Mutating an antibody Fv against a Nitrososphaerota ester cyclase

The target is an ester cyclase from Nitrososphaerota: MSANEPLREIVRKLAKTFNDPQTREMSYFEFYDDSLIIHGFPTNLPRNKEGFKQFIYLLWNAFPDIRIIFDDIIIEENKVVCRYTLLGTHKGEFLGMPPTNKTFRVNGMTIFYFQDKKCVQRWNLVNMTSLIEQLKP

The starting binder is an antibody Fv: VH: EVQLVESGGGLVQPGGSLKLSCAASGFTFSEYLMNWVRQAPGKGLEWVARINSESSDYDTYYADSVKDRFTISRDDSKNTAYLQMNNLKTEDTAVYYCARLFGGLGNKKQYWGQGTLVTVSS VL: QTVVTQEPSLTVSPGGTVTLTCGSSTGAKIDDYIPNWVQQKPGQAPRGLIGSMNKRLSGTPARFSGSLLGGKAALTLSGVQPEDEAEYYCLLINKDLSVFGGGTKLTVL

In silico complex, binder last:
Amino acid sequence: MSANEPLREIVRKLAKTFNDPQTREMSYFEFYDDSLIIHGFPTNLPRNKEGFKQFIYLLWNAFPDIRIIFDDIIIEENKVVCRYTLLGTHKGEFLGMPPTNKTFRVNGMTIFYFQDKKCVQRWNLVNMTSLIEQLKP
Amino acid sequence: EVQLVESGGGLVQPGGSLKLSCAASGFTFSEYLMNWVRQAPGKGLEWVARINSESSDYDTYYADSVKDRFTISRDDSKNTAYLQMNNLKTEDTAVYYCARLFGGLGNKKQYWGQGTLVTVSS
Amino acid sequence: QTVVTQEPSLTVSPGGTVTLTCGSSTGAKIDDYIPNWVQQKPGQAPRGLIGSMNKRLSGTPARFSGSLLGGKAALTLSGVQPEDEAEYYCLLINKDLSVFGGGTKLTVL
């Protein structure tokens, strides 16, 4: 299997950008088309690119050192499925929870749908129960 | 204490060259992107160039006004950023600041040096 | 050739409220950029105030707030103090470019 598949390289760069606190704000949302539809929001935010940005800013503010690691990358045509690990430290308010300074490590899965090398739809499922349990005092 | 100290400014004739240095201390320099910003006498701020950190492949970016004449670089082992300025013009006369301009979400600090004056005049 | 436009000067009384704006002239919407705000007092190096559109940097008083207003970036000062007399620059950042506005001179009288 070629490590040079275009979509595999795109999602590797997407994760690297998400993880880089110096460049993520200016570069991460360039991977997503303006018509983006996203699913798996834990809030009432709109399921479009603007709502996605708001949720991601909430994450980066709450967990400044947050990292995503794509443990498996599975590609079928224009779809990329990633099994991932998410980790960080609770340094800011998250969904009504004041910061606890606790670290967390949780698993999740996401499906990216690409068109013209931009993500046009994303389905996400992260283990929120485990996250909340790890952040409790 | 975080410090950024610029040096290498001075008087130069049009068409000449200068190399500015920015010595950084008090933070892990290699983790941060660095910028040069200039201010002509009595004028506003103008961004000049940016160099990304190693994690973003040291990519460089320039304002159109200096592109192909100026080169930003860094040496992480010396905690120093540089600005090589070639083919200088009178409109390049300014105080040159180095700056750590990233601010906002998890990184709530911005730092500026004191500036170094570059005068391009016959 | 992105041009960033700010009010050249504004005046406000101590205790008053003033809003500074920052717009792009390129036909691209302001939402293609990440707005930041920088303060400069005479004879001093610039100082960051607001990053990521609305996040106060360390040492920025709570009377400063950043927002979007009618497709422009906005900096609002509520309860203005005499020490707020300064020049204020917006800084618009994207992947490729950083662009300062022309600056707003705020006079507190």
């Amino acid at each position: 299997m070629s490590a040079n598949e275009p979509l595999r390289e795109i999602v590797r760069k997407l994760a690297k950008t998400f993880n880089d606190p110096q460049t993520r704000e200016m570069s991460y949302f360039e991977f997503y088309d303006d018509s983006l539809i996203i699913h798996g929001f834990p809030t009432n935010l709109p399921r479009n690119k603007e709502g996605f940005k708001q949720f991601i800013y909430l994450l980066w503010n709450a967990f400044p050192d947050i990292r995503i690691i794509f443990d498996d990358i599975i590609i079928e045509e224009n779809k990329v499925v990633c099994r991932y690990t998410l980790l960080g430290t609770h340094k800011g308010e998250f969904l009504g929870m004041p910061p606890t300074n606790k670290t967390f490590r949780v698993n999740g899965m996401t499906i990216f749908y690409f068109q013209d090398k931009k993500c046009v739809q994303r389905w996400n499922l992260v283990n929120m129960t485990s996250l909340i349990e790890q952040l409790k005092p | 204490e975080v410090q950024l100290v610029e040096s290498g400014g001075g008087l130069v004739q049009p068409g000449g060259s200068l190399k500015l240095s920015c010595a950084a201390s008090g933070f892990t320099f290699s983790e941060y992107l660095m910028n040069w910003v200039r201010q002509a006498p009595g004028k506003g701020l103008e961004w000049v160039a940016r160099i990304n950190s190693e994690s973003s492949d040291y990519d460089t970016y320039y304002a159109d006004s200096v592109k192909d004449r100026f080169t930003i670089s860094r040496d992480d082992s010396k905690n120093t950023a540089y600005l090589q300025m070639n083919n200088l013009k009178t409109e390049d006369t300014a105080v040159y600041y180095c700056a750590r301009l990233f601010g906002g979400l998890g990184n709530k600090k911005q730092y500026w040096g004191q500036g170094t004056l570059v005068t391009v005049s016959s | 050739q992105t041009v960033v436009t700010q009010e050249p000067s504004l005046t406000v009384s101590p205790g008053g409220t003033v809003t500074l704006t920052c717009g792009s002239s390129t036909g691209a919407k302001i939402d293609d950029y990440i707005p930041n705000w920088v303060q400069q007092k005479p004879g001093q190096a610039p100082r960051g105030l607001i990053g990521s559109m609305n996040k106060r940097l360390s040492g920025t008083p709570a009377r400063f707030s950043g927002s979007l207003l009618g497709g422009k970036a906005a900096l609002t000062l509520s309860g203005v103090q005499p020490e707020d007399e300064a020049e204020y620059y917006c800084l618009l950042i994207n992947k490729d470019l950083s662009v300062f506005g022309g600056g707003t001179k705020l006079t507190v009288l």

The site centres on a target loop, Asp20 to Thr23, and the helical residues Glu25 and Met26 just beyond it, with Lys16, Tyr57 and Trp60 on nearby helices. Numbering is sequential along each chain. Heavy-chain Ser55 and Ser56 hydrogen-bond to target Asp20, and heavy-chain Asp57 pairs with target Lys16. Heavy-chain Tyr32, Leu33 and Phe102 gather around target Gln22, while heavy-chain Leu105 lies against target Glu25, Tyr57 and Trp60. Light-chain Ile34, Ser52 and Ile93 together cover target Glu25 and Met26. All structures and binding effects here are predictions, not measurements.

The first mutant combines heavy-chain Asn52Arg, Ser56Gly and Gly106Ala with light-chain Ile34Tyr, and is predicted to bind far more weakly than the parent sequence, meaning the best design so far. It cannot be placed reliably on the target, so we have only the old contacts to go on. Glycine removes the serine hydroxyl beside target Asp20 and Thr23, and tyrosine may crowd the spot where isoleucine meets target Glu25 and Met26. No single mutation can be blamed.

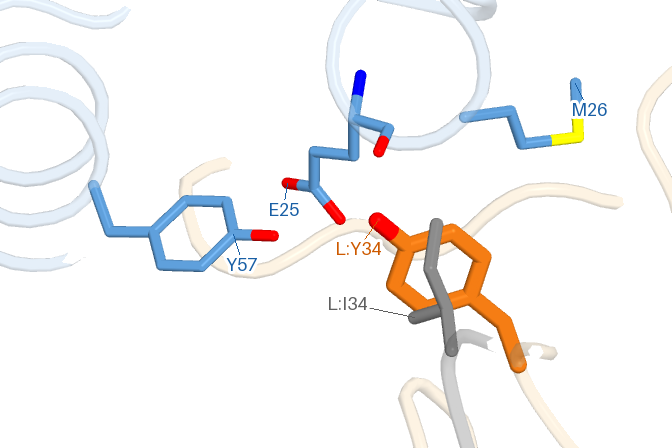
Light-chain Ile34Tyr, with the old side chain in gray, the new one in orange, and target Glu25, Met26 and Tyr57 in blue. Only one of the repeated predictions is pictured each time, with dashes for its possible hydrogen bonds; the text follows the consensus of the predictions, so the two can differ.

With heavy-chain Phe102Tyr, the binder is predicted to hold the target about as tightly as before. This CDR-H3 phenylalanine rests against target Gln22 and Glu25. Tyrosine stays on Glu25 and adds a hydrogen bond to it, but leaves Gln22, and heavy-chain Leu105 slips off the glutamate. The gains and losses seem to cancel, and the parent sequence stays.

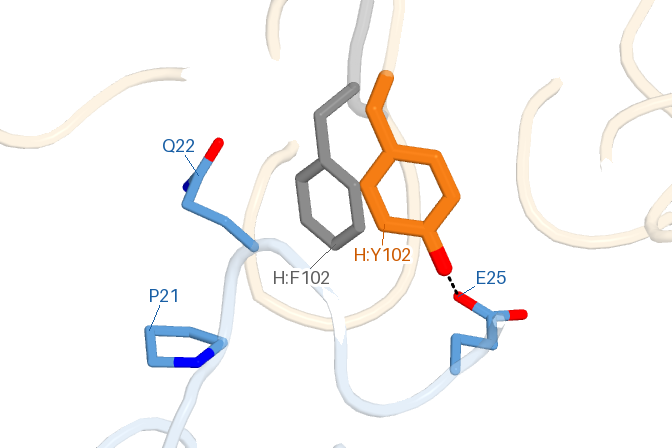
Heavy-chain Phe102Tyr beside target Pro21, Gln22 and Glu25.

Further along CDR-H3, heavy-chain Gly106Ala increases the predicted affinity. Glycine only grazes target Pro64, whereas alanine settles against target Pro21, a natural nonpolar partner for a methyl group. The backbone of heavy-chain Leu105 also gains a hydrogen bond to target Glu25, perhaps because alanine restricts the loop. This mutant becomes the parent sequence.

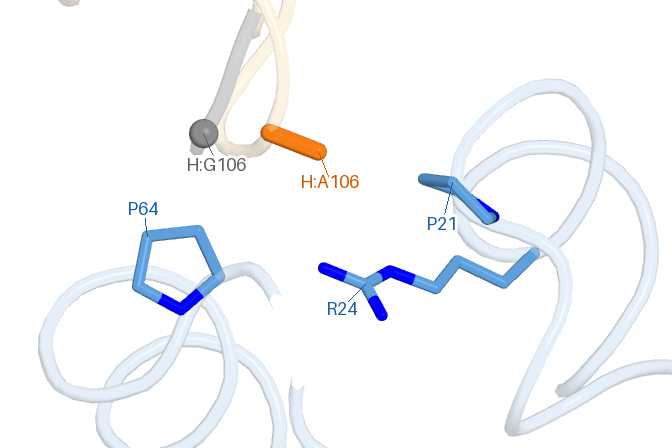
Heavy-chain Gly106Ala with target Pro21, Arg24 and Pro64.

Modelling heavy-chain Glu31Lys suggests essentially unchanged binding. Either side chain at this CDR-H1 position only brushes target Gln22, which probably explains why reversing the charge matters so little. The mutation is not adopted here.

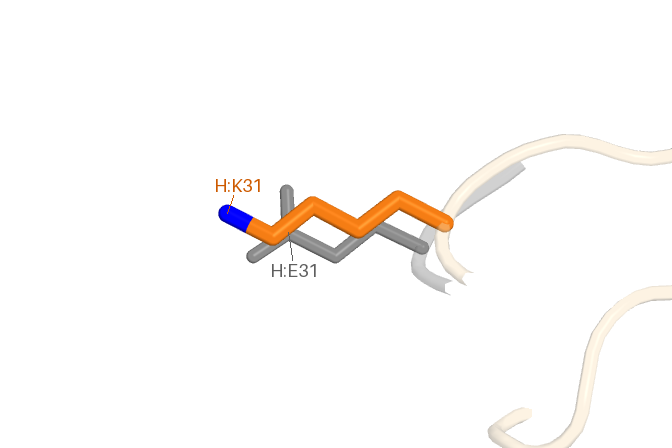
Heavy-chain Glu31Lys, with no target residue near enough to draw.

The mutant carrying heavy-chain Phe102Leu and Leu105Gly with light-chain Lys55Thr and Lys95Tyr is expected to bind far more weakly, and is dropped. Its position on the target is uncertain. In the parent sequence, heavy-chain Leu105 lies across target Tyr57, Trp60 and Asn61, and glycine has no side chain to cover that largely aromatic surface. This is a plausible cost, but the ring against target Glu25 and Met26 goes too, as does the contact of light-chain Lys95 with target Glu30.

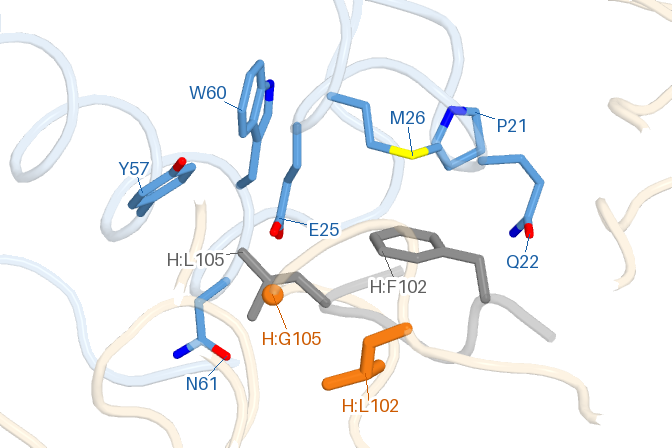
Heavy-chain Leu105Gly and Phe102Leu among target residues including Glu25, Met26, Tyr57 and Trp60.

With heavy-chain Tyr32His, Leu101Pro, Ala106Gly and Gln110Met, the modelled binder holds the target less tightly, so the parent sequence stands. Histidine hardly reaches target Gln22, on which the tyrosine rested, and glycine gives up target Pro21. The new proline only skims Gln22, and the methionine makes no lasting contact. Although heavy-chain Arg50 gains target Met26, CDR-H3 seems to loosen: its Phe102 leaves target Glu25, and its Leu105 loses both target Tyr57 and the backbone hydrogen bond.

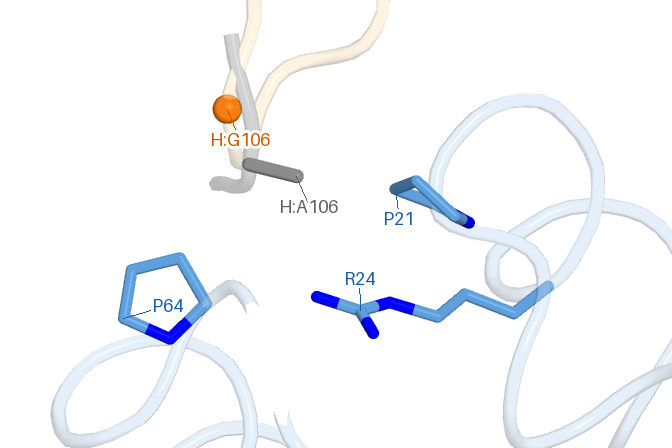
Heavy-chain Ala106Gly with target Pro21, Arg24 and Pro64.

Together, heavy-chain Asn52Arg, Ser55Asn, Phe102Arg and Leu105Phe sharply decrease the computed affinity and are discarded. No trustworthy complex emerges. Arginine puts a charge where a ring lay on target Glu25 and Met26, asparagine may upset the hydrogen bond to target Asp20, and phenylalanine may fit poorly in leucine's place against target Tyr57 and Trp60. These possibilities cannot be separated.

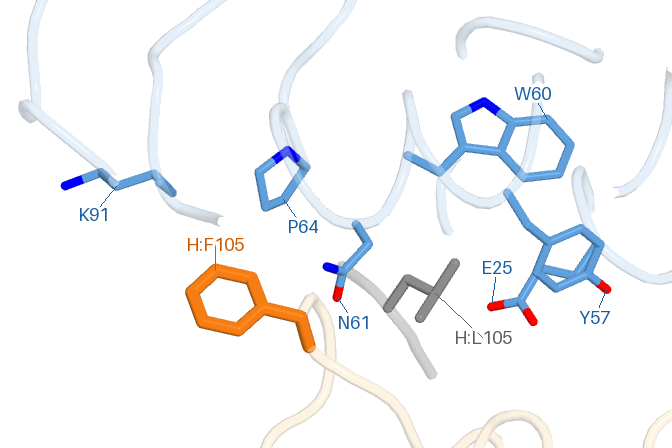
Heavy-chain Leu105Phe, laid onto the earlier design's pose, near target Glu25, Tyr57, Trp60 and Asn61.

Modelling heavy-chain Tyr32Phe, Ser56Asn, Phe102Leu and Gly104Phe suggests much poorer binding, again without a dependable pose, and none is kept. Heavy-chain Gly104 sits just within reach of target Glu25, so a bulky ring there could clash or reshape the loop. Lengthening heavy-chain Ser56 could also spoil its hydrogen bonds to target Asp20 and Thr23.

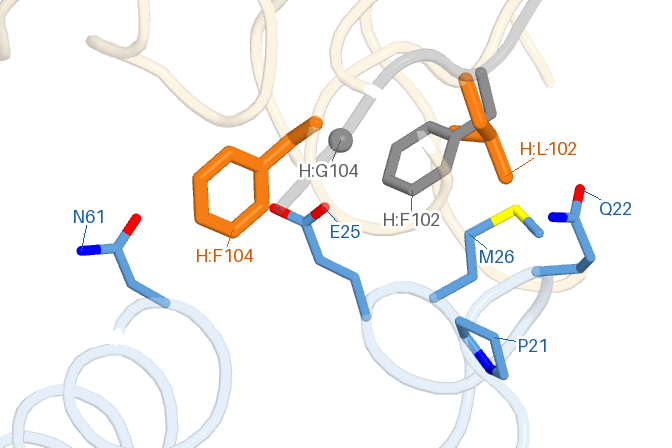
Heavy-chain Phe102Leu and Gly104Phe near target Gln22, Glu25, Met26 and Asn61.

The mutant with heavy-chain Glu31Lys, Phe102Tyr and Gly103Ala plus light-chain Met53Arg is predicted to bind more strongly than the parent sequence. The CDR-L2 methionine had no stable contact, but arginine forms a salt bridge with target Glu25 and both lies against and hydrogen-bonds to target Tyr57. Heavy-chain Tyr102 rests on target Met26, while the new lysine and alanine contribute little direct contact. Heavy-chain Leu33 gains target Thr23, and heavy-chain Leu105 loses its backbone bond to target Glu25. Arginine is the likeliest contributor, since the lysine and tyrosine were each neutral earlier, but it is never tested alone. All four mutations are carried forward.

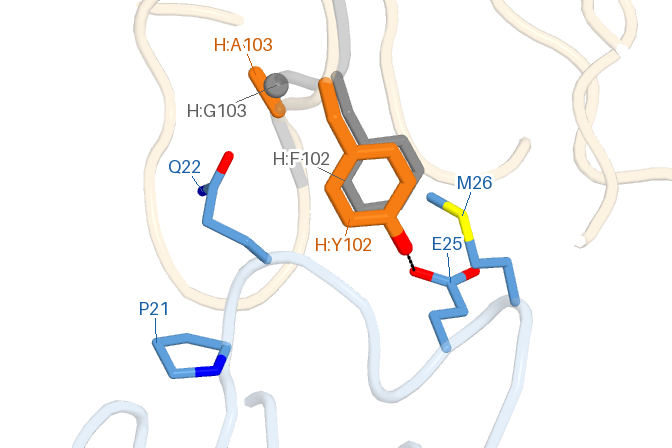
Heavy-chain Phe102Tyr and Gly103Ala with target Pro21, Gln22, Glu25 and Met26.

With heavy-chain Ser55Ala, predicted binding is about as tight as before. This CDR-H2 residue loses its hydrogen bond to target Asp20 but retains its backbone bond to target Lys16. The hydroxyl looks dispensable, perhaps because heavy-chain Ser56 also engages the aspartate. The parent sequence keeps serine.

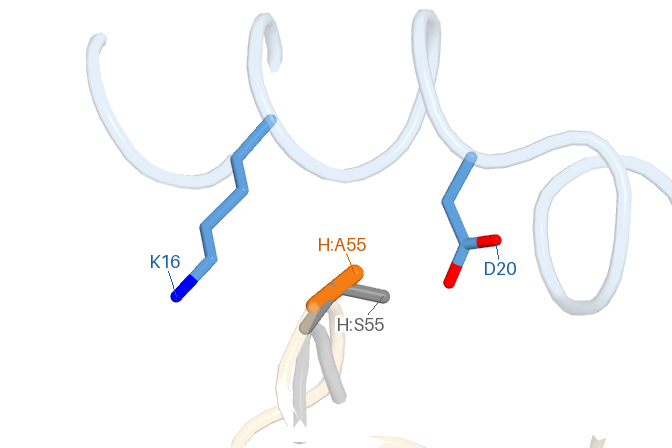
Heavy-chain Ser55Ala beside target Lys16 and Asp20.

Combining heavy-chain Tyr102Leu with light-chain Asp31Trp, Arg53Trp and Lys55Gln decreases the predicted affinity. The leucine still meets target Met26, and light-chain Trp31 finds new surface on target Asp34, Lys49 and Glu50, with a backbone hydrogen bond to target Lys53. However, light-chain Trp53, though still against target Tyr57, cannot replace the salt bridge to target Glu25. The pose shifts, light-chain Asp32 approaches the like-charged target Asp34, and heavy-chain contacts with target Lys16, Gln22 and Thr23 are lost. The added surface apparently fails to pay for this, and the mutant is set aside.

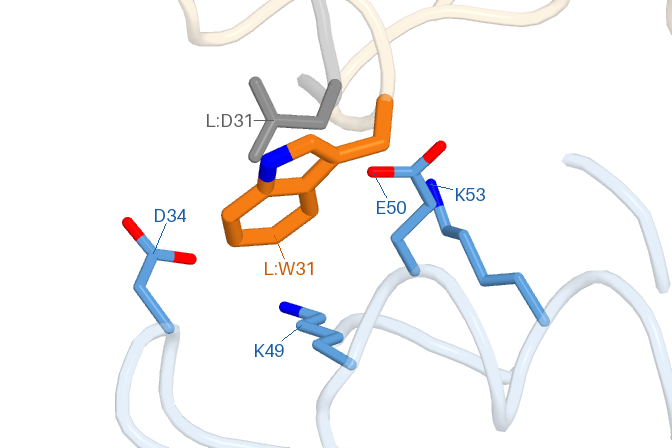
Light-chain Asp31Trp, with the old binder laid onto the new pose, near target Asp34, Lys49, Glu50 and Lys53.

Modelling heavy-chain Tyr102Pro alone suggests far poorer binding. Tyrosine lay against target Met26, whereas proline keeps no consistent contact. Its neighbours adjust: heavy-chain Arg50 meets target Met26, heavy-chain Ala103 meets target Gln22, and heavy-chain Leu105 trades packing on target Glu25 for a backbone hydrogen bond. Both the missing ring and proline's constrained backbone may be responsible. Tyrosine stays.

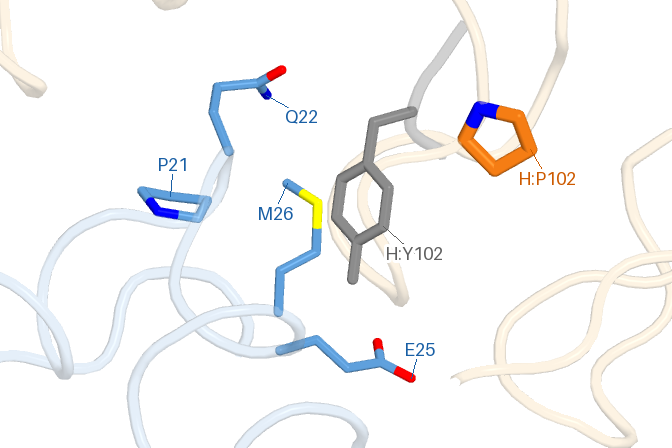
Heavy-chain Tyr102Pro with target Pro21, Gln22, Glu25 and Met26.

The heavy-chain Ala106Gly mutant is expected to bind more strongly than the parent sequence, and replaces it. Glycine gives up target Pro21 and only grazes target Asn61 and Pro64, so these contacts do not explain the gain. Alanine was favored earlier, but the backbone hydrogen bond that came with it has since gone. Possibly the loop, now carrying heavy-chain Tyr102 and Ala103, benefits more from flexibility here.

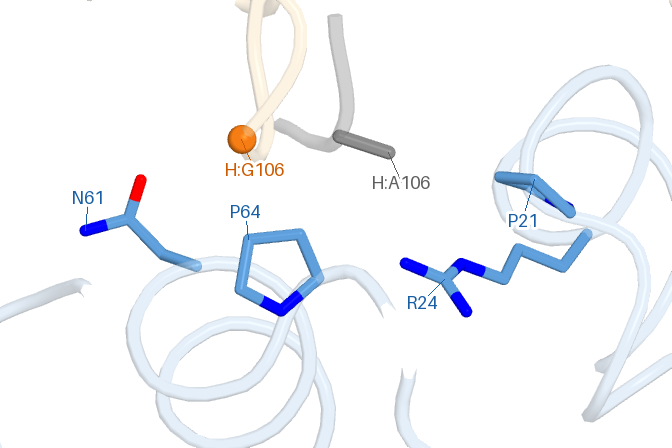
Heavy-chain Ala106Gly with target Pro21, Arg24, Asn61 and Pro64.

With heavy-chain Arg50Tyr, the binder is predicted to hold the target far less tightly, and arginine is retained. Neither side chain makes much contact: arginine brushes target Met26, and tyrosine target Thr23. Yet heavy-chain Leu33 loses its backbone bond to target Gln22 and its packing on Thr23, while heavy-chain Asn52 takes over from Ser55 in bonding to target Asp20. This CDR-H2 arginine probably helps position the residues around it.

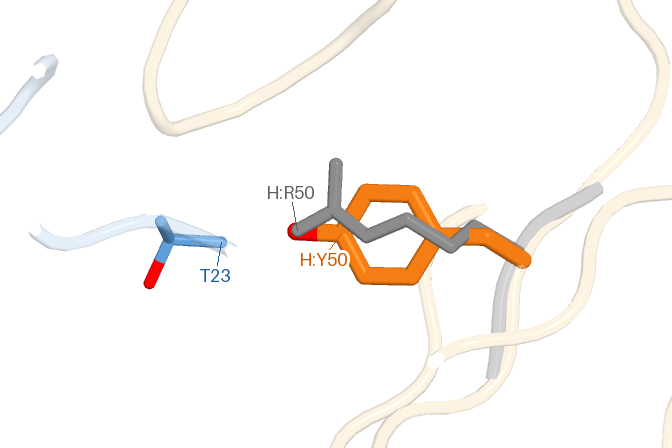
Heavy-chain Arg50Tyr, with the old binder laid onto the new pose, beside target Thr23.

The best design overall carries heavy-chain Glu31Lys, Phe102Tyr and Gly103Ala and light-chain Met53Arg. It is predicted to bind far better than the starting Fv, with moderate confidence in the modelled interface. Its sequence is: VH: EVQLVESGGGLVQPGGSLKLSCAASGFTFSKYLMNWVRQAPGKGLEWVARINSESSDYDTYYADSVKDRFTISRDDSKNTAYLQMNNLKTEDTAVYYCARLYAGLGNKKQYWGQGTLVTVSS VL: QTVVTQEPSLTVSPGGTVTLTCGSSTGAKIDDYIPNWVQQKPGQAPRGLIGSRNKRLSGTPARFSGSLLGGKAALTLSGVQPEDEAEYYCLLINKDLSVFGGGTKLTVL

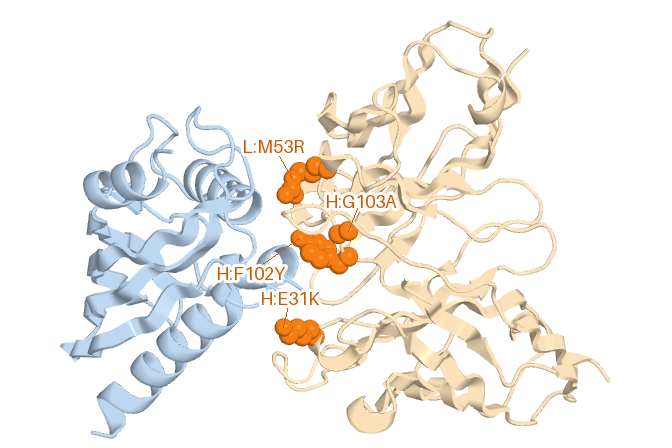
The whole final complex, with the target in pale blue, the binder in pale orange, and side chains that differ from the start as orange spheres.

The predictions favor a binder that surrounds target Glu25 and Met26. That means an aromatic ring, phenylalanine or tyrosine, at heavy-chain 102 and probably arginine at light-chain 53, where it can pair with the glutamate and lie on target Tyr57. Light-chain Ile34 and Ile93 supply nonpolar packing, and light-chain Ser52 a hydrogen bond. Heavy-chain Leu105 covers target Tyr57 and Trp60, although its replacements are tested only alongside other mutations. Heavy-chain Tyr32 and Leu33 hold target Gln22, a small polar residue at heavy-chain 56 suits target Asp20 and Thr23, and heavy-chain Asp57 matches target Lys16.

Heavy-chain 31 and 55 tolerate the substitutions tried, while the choice of glycine or alanine at heavy-chain 106 depends on the surrounding sequence. The predictions argue against proline at heavy-chain 102 and tyrosine in place of heavy-chain Arg50. They also disfavor the combinations that replace several established contacts at once, including the one that gains new surface while giving up the salt bridge to target Glu25.